A site that sets acidic side chains beside aromatic, aliphatic and neutral polar ones poses a mixed problem: a binder has to cover the nonpolar surface without stripping water from charges it cannot pair. Such was the largely helical site on this target, a rhodanese domain-containing protein from Coriobacteriia. All structures and outcomes here came from computation, with designs judged on predicted interfaces and no affinity measured.

Target sequence: MKLDTAEVQEIIANDPHMLLVDVRGKEDFDAGHIPGAGCMPAEEMLDCLYDEALGERGLDAIANMRGMELSDDASVILLYSGHGERSAQVLQHMEAIGYVNVYDAGALDEWPYDVVTTAEEQAVAAALAASDVVAHGGGCGCGHDHD

Starting minibinder, 94 residues: SKKKEYAKEVLDLLFELAQNIIKINKELAKYIGRENLSMALELDDATPESLEEVRNAIIEKTEKIVEMVENSPQEEKIKEIVKQIKETLEKLKQ

Backbone model:
């Protein structure tokens, strides 16, 4: 089932257990993606889904290795691609093996909200980690987080 | 168009074929699945100018897949799907 962009943004903003998956290639992902998305190219997803249908190594194992958390209780899985066709194809395969909480988030081409590069995202994450280290005792030892 | 409709029907049947082969020959099923994805993307991107070339590529790749499947042990369900693929391919070739 395909969601419109307002529905997708509402889920991203309000569901801490949703998983947002960009099924384009890594180069396209790194050049610009929806904030918080993980990259899992459609071809690799299909291979994993075929393995999962046989009870072998599954999608959650690959998602975890790529830093995406796919828990037993993932509330919603949102798939998107550049033009929408890759994500529609991946959705069809996930539904065929029994996924029920997976939705097509559509095309990045139609996304009207923020887009970030991987480099920008990593820079923000590094800055937050550095701020946390300073606050926790990176040289001063004070207990900023508790009081 | 009718040609694009028959092409989409072939791709749907190839998807069904891969799903039925997966427990018998996983690597063949994966091959079919990757080719089906590639063809679906090319068909989606097809322009009026490129549609004939895309149609011909789908025919050629599908015929190769059918040959690979027919050279392997088959169950009755798989034979039925292959028969439907062949019938739809004839319409697509017209």
């Amino acid at each position: 089932m395909k969601l419109d962009t307002a529905e997708v943004q509402e889920i991203i903003a309000n569901d801490p257990h949703m998983l947002l998956v960009d099924v384009r290639g890594k180069e396209d992902f790194d050049a610009g993606h929806i904030p918080g998305a993980g990259c899992m190219p459609a071809e690799e997803m299909l291979d994993c889904l075929y393995d999962e249908a046989l009870g072998e190594r599954g999608l959650d194992a690959i998602a975890n290795m790529r830093g995406m958390e796919l828990s037993d209780d993932a509330s919603v899985i949102l798939l998107y691609s550049g033009h929408g066709e890759r994500s529609a194809q991946v959705l069809q395969h996930m539904e065929a093996i029994g996924y029920v909480n997976v939705y097509d988030a559509g095309a990045l081409d139609e996304w009207p909200y923020d887009v970030v590069t991987t480099a920008e995202e990593q820079a923000v994450a590094a800055a937050l980690a550095a701020s946390d280290v300073v606050a926790h005792g990176g040289g001063c030892g004070c207990g900023h987080d508790h009081d | 168009s009718k040609k694009k409709e028959y092409a989409k029907e072939v791709l749907d049947l190839l998807f069904e074929l891969a799903q039925n082969i997966i427990k018998i020959n996983k690597e063949l099923a994966k091959y079919i699945g990757r080719e089906n994805l590639s063809m679906a993307l090319e068909l989606d991107d097809a322009t009026p100018e490129s549609l004939e070339e895309v149609r011909n590529a789908i025919i050629e790749k599908t015929e190769k897949i059918v040959e690979m499947v027919e050279n392997s042990p088959q169950e009755e369900k798989i034979k039925e799907i292959v028969k439907q693929i062949k019938e739809t391919l004839e319409k697509l070739k017209q």

From the binder's first helix, F15 lay against target Q92, H93 and A96, while A18 and I22 met target Y50. From its second helix, K26, K30 and R34 formed salt bridges with the target's acidic D47, D51 and E56. Further along, binder L37 sat among target E43, L46 and Q89, and binder L41 covered target E85 and R86. Each variant was built on the incumbent, the best design so far, and every substitution was in the binder.

The first variant combined Q19H, R34K and L37I, and its predicted affinity was far lower. Q19 had only grazed target Y50, H93 and A96, whereas R34 had paired with target D47 and L37 had bridged two target helices. The binder could not be placed reliably, so the cost of each substitution remained unknown.

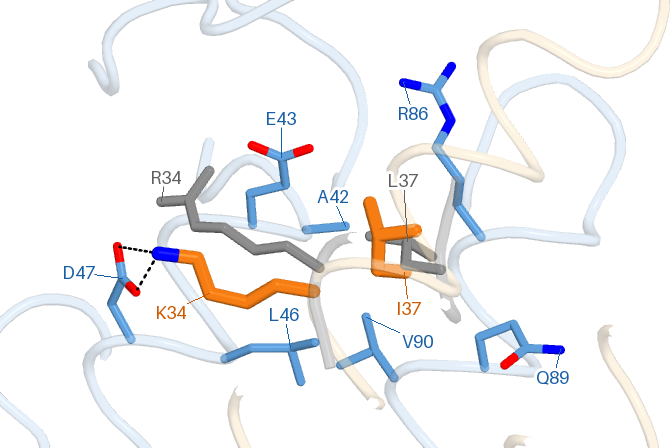
L37I and R34K are shown near target E43, L46, D47 and Q89, with old side chains gray, new ones orange and target residues blue. Here and below, any dashes link polar atoms that lie close in one sampled model; the text counts only contacts that most of the models share.

With L37F alone, the modelled interface deteriorated sharply. Leucine had fitted against target E43, L46 and Q89, but the phenylalanine variant gave no dependable complex. The larger, rigid ring may have been hard to accommodate with the rest of the starting sequence unchanged.

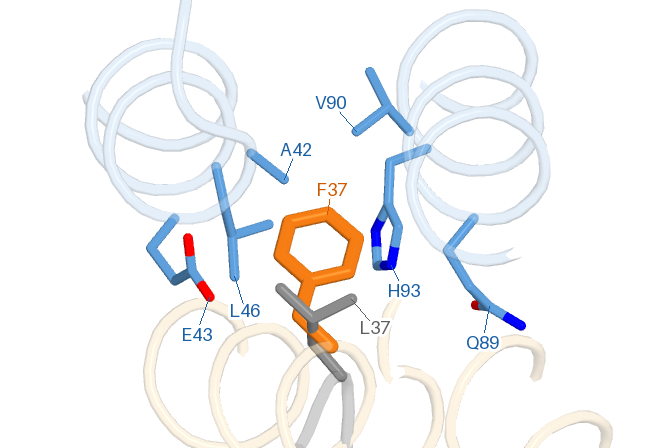
L37F is shown among target A42, E43, L46, Q89 and H93.

R34E was far inferior by the score. It put a carboxylate where arginine had formed a salt bridge with target D47. No trustworthy structure emerged, but exchanging attraction for repulsion beside an acidic helix was a plausible cause.

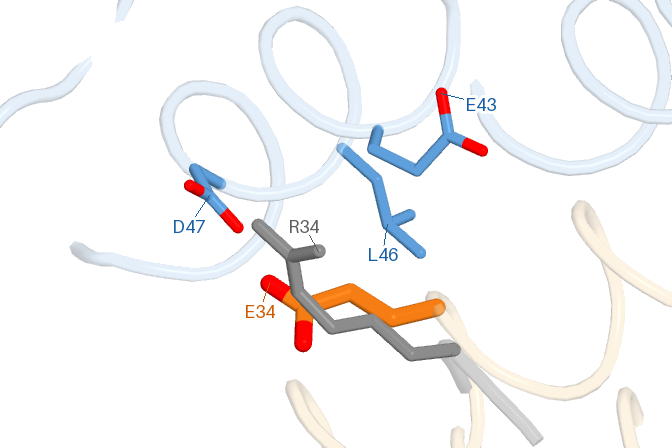
R34E appears beside target E43, L46 and D47.

I22L, in the first helix, gave higher predicted affinity. Leucine kept the contact with target Y50 and also reached target L54. Moving the side chain's branch one carbon away from the backbone probably suited this nonpolar patch, and leucine is generally more comfortable in a helix. This variant became the incumbent, and L22 was carried forward.

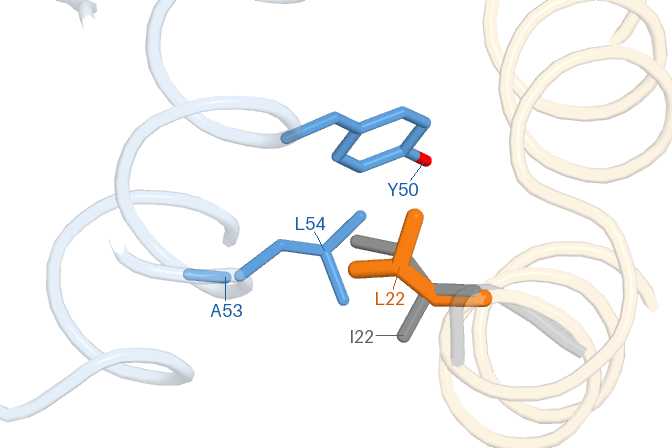
I22L is drawn with target Y50, A53 and L54.

When F15V, K26R and L37F were added together, the modelled interface deteriorated greatly. V15 still met target Q92 and H93, and F37 added target R86 to the leucine's neighbours, which in the incumbent included A42. R26 kept the salt bridge to target D51 but lost E56 and L54, and binder L22 also left L54. New hydrogen bonds, from binder D12 to target Q92 and binder N36 to target H93, evidently did not compensate, though no single substitution could be blamed.

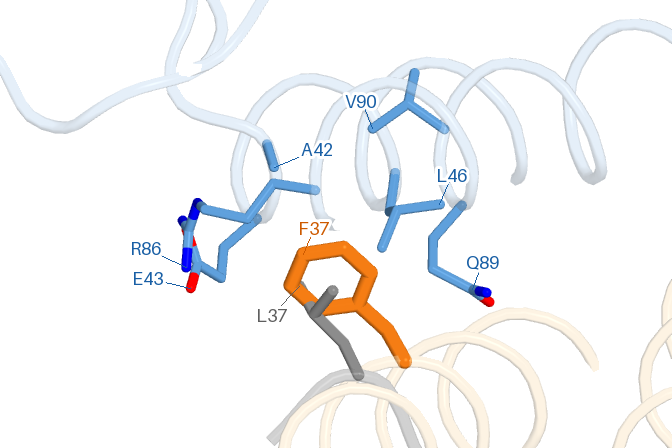
L37F is shown with target A42, E43, L46, R86 and Q89.

Predicted affinity for F15V on its own was much lower. Phenylalanine had spanned target Q92 and H93, while the smaller valine reached only H93. Binder Q19 gained contact with target A96, and binder N36 hydrogen-bonded to H93, but in this background those gains apparently could not replace the ring's coverage.

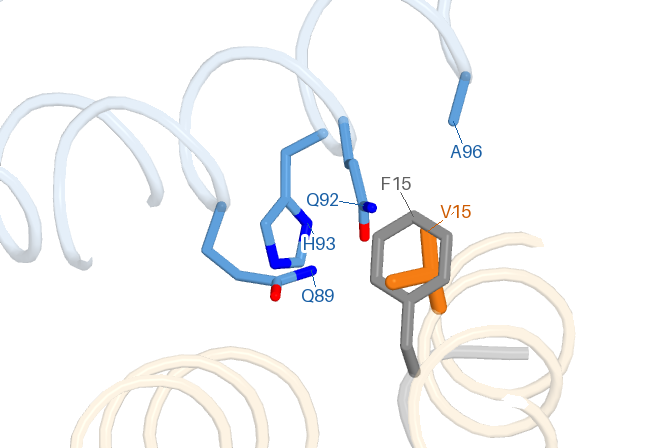
F15V appears opposite target Q89, Q92, H93 and A96.

The L41P variant proved far inferior by the score. Leucine had rested on target E85 and R86, whose charged tips sit on nonpolar stems. Proline has less reach and lacks the backbone hydrogen a helix needs, so it may have disturbed both packing and the second helix, although no reliable complex was available to confirm this.

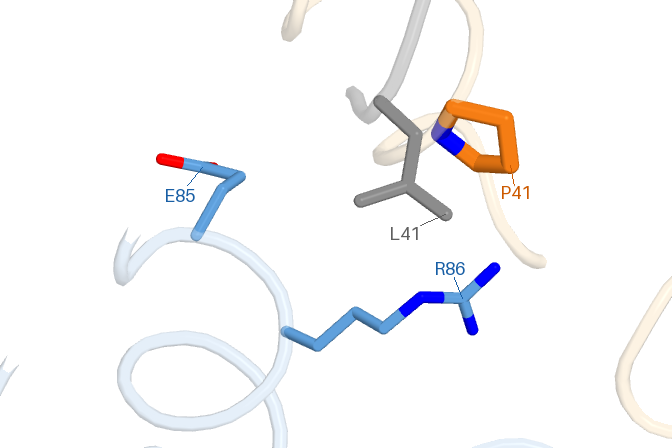
L41P is shown near target E85 and R86, with the variant laid onto the earlier design's pose.

Combining K26R, L37F and Q84K lowered predicted affinity steeply. K26 had paired with target D51 and E56, and L37 had nestled between the target helices, whereas Q84, in the fourth helix, had no consistent partner on the target. The variant's placement was uncertain, which left the three effects unresolved.

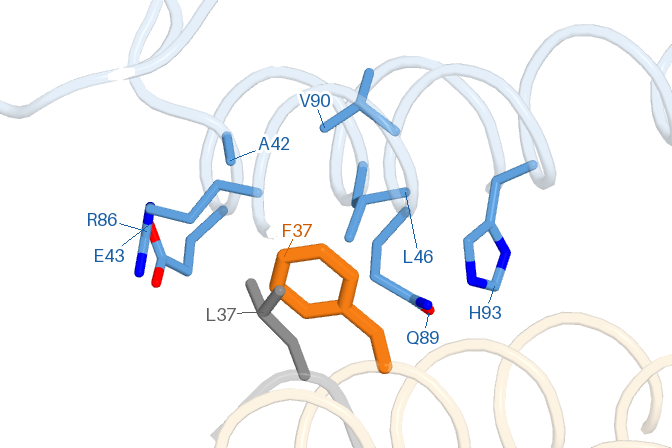
L37F is drawn amid target E43, L46, R86, Q89 and H93.

A18F, K23R and L37Y together made the modelled interface deteriorate severely. F18 pressed against target Y50, which alanine had only brushed, and Y37 kept the leucine's neighbours while hydrogen-bonding to target E43. R23 lost a marginal contact with target L54, and binder D44 moved off the like-charged target E85. These changes looked mostly harmless or helpful and did not explain the result.

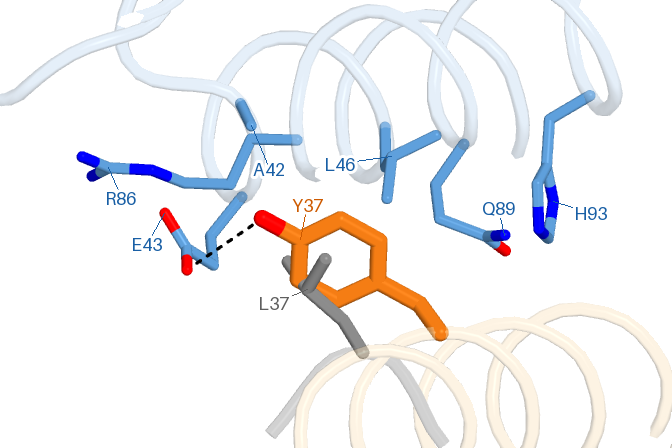
L37Y is shown among target A42, E43, L46, R86 and Q89.

A variant bearing F15Y, L22M and A40G was greatly inferior by the score. It added a hydroxyl to the ring facing target Q92 and H93, put a more flexible chain by target Y50 and L54, and removed a methyl group near target E85 and Q89. Glycine might also have loosened the second helix, but without a credible complex the cause stayed open.

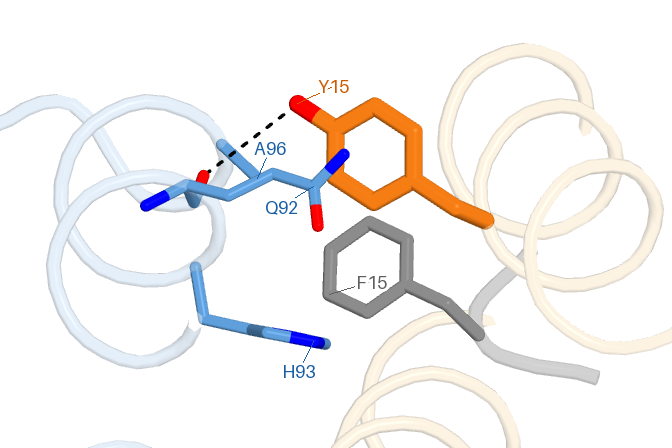
F15Y appears beside target Q92, H93 and A96.

After N36Q alone, predicted affinity was far lower. Asparagine had scarcely reached target Q89, while glutamine, longer by one methylene, hydrogen-bonded to both Q89 and H93. The contacts did not account for the decline, a reminder that new hydrogen bonds need not improve an interface as a whole.

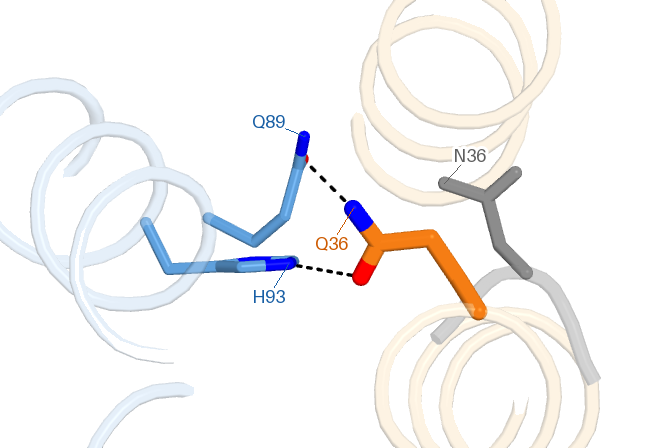
N36Q is drawn with target Q89 and H93.

With A40N, the modelled interface deteriorated markedly. Alanine had lain just within reach of target E85 and Q89, and the variant found no convincing position. A larger polar group may have been crowded there, or asparagine's weaker preference for helices may have mattered.

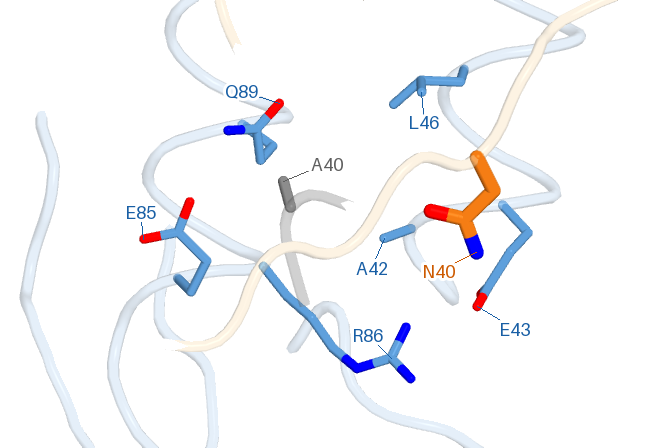
A40N is shown near target E85, R86 and Q89, with the variant superimposed on the earlier design's pose.

F15V, N36Q and L37F were then made together, and the modelled interface improved. V15 contacted target Q92 and H93, Q36 hydrogen-bonded to target Q89 and H93, and F37 reached target R86 as well as A42, E43, L46 and Q89. Binder D12 gained a hydrogen bond to target Q92, and binder Q19 settled on target A96 and I97. In exchange, binder L22 and K26 left target L54, and K26 lost its salt bridge with target D51.

Each substitution had been strongly unfavorable alone, L37F on the starting design and the others after I22L, so the benefit seemed to depend on their combination. Perhaps less bulk at position 15 and more at 37 let the binder seat itself so that the glutamine's bonds paid off. The earlier F15V, K26R and L37F variant differed at both 26 and 36, so it did not isolate Q36. All three substitutions passed into the new incumbent.

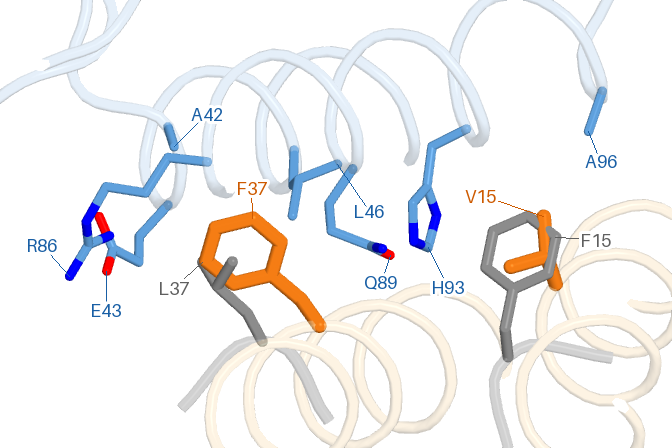
L37F and F15V are shown with target E43, L46, R86, Q89, H93 and A96.

On that background, Q36I was far inferior by the score. Isoleucine's side chain could not supply the hydrogen bonds that glutamine had made to target Q89 and H93, and the complex was no longer predicted with confidence. This suggested a need for a polar partner there, although branching near the backbone could also have hurt.

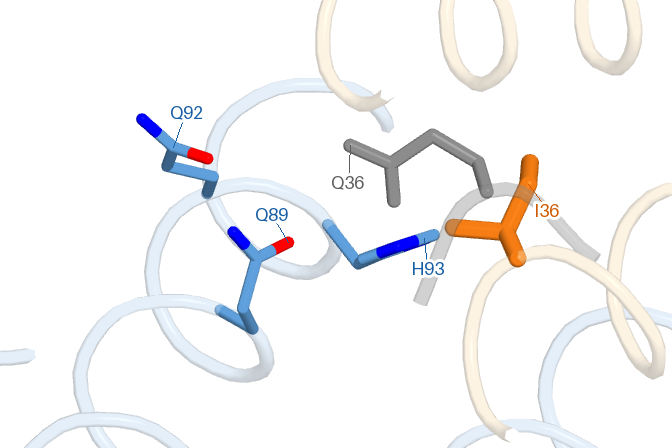
Q36I appears next to target Q89, Q92 and H93.

For A18T, K26D and R34K together, predicted affinity was much lower. In the incumbent, A18 had touched target Y50, K26 had bonded to the backbone of target D51 and paired with E52, and R34 had paired with target D47. The binder shifted, none of the new residues held a steady contact, and binder L22 and Q19 lost target Y50 and I97, respectively. Repulsion between D26 and the acidic patch was a reasonable suspect, but it was not tested alone.

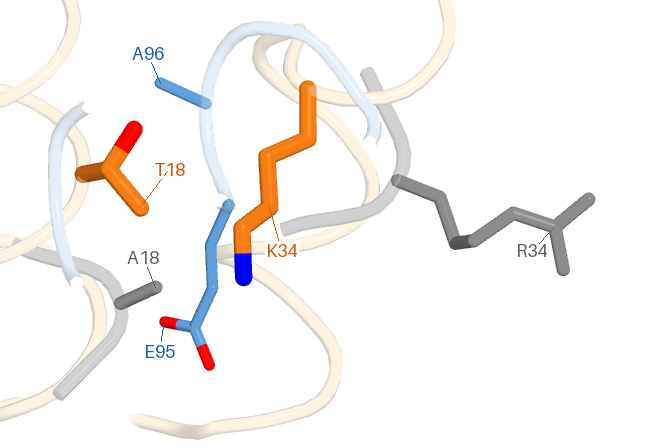
R34K and A18T are shown with target E95 and A96, with the old binder laid onto the new pose.

The best design overall carried F15V, I22L, N36Q and L37F, and was far superior to the start by the score, with a confidently modelled interface.

Final sequence: SKKKEYAKEVLDLLVELAQNILKINKELAKYIGREQFSMALELDDATPESLEEVRNAIIEKTEKIVEMVENSPQEEKIKEIVKQIKETLEKLKQ

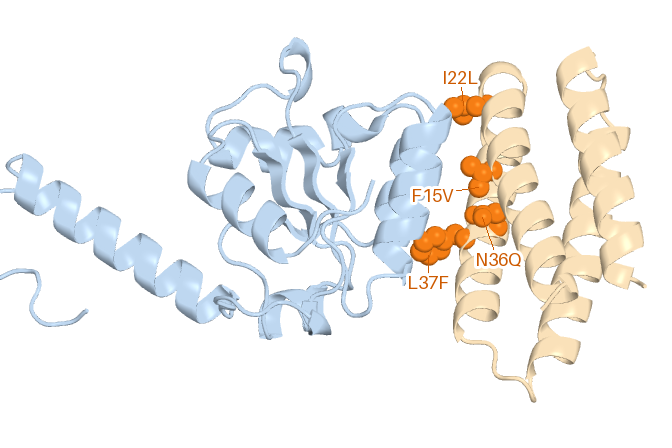
The whole final complex is shown with the target pale blue, the binder pale orange and the side chains that differ from the start as orange spheres.

The predictions favored a binder that met the target's acidic D47, D51 and E52 with long, positive side chains, here R34, K30 and K26. Around target Y50 they favored nonpolar cover from binder A18, L22 and A29, with leucine preferred to isoleucine at 22. Along the target helix bearing Q89 and H93, they favored a matched set on the binder: a compact valine at 15, a hydrogen-bonding glutamine at 36 and a phenylalanine at 37 spanning to target L46. Binder D12 and Q19 supported that set, while a small A40 and a nonpolar L41 continued the contact toward target E85.

They disfavored an acid at binder position 34, isoleucine at 36, asparagine at 40 and proline at 41, and, on weaker evidence, an acid at 26. They also disfavored introducing V15, Q36 or F37 singly, since these raised predicted affinity only when all three were present.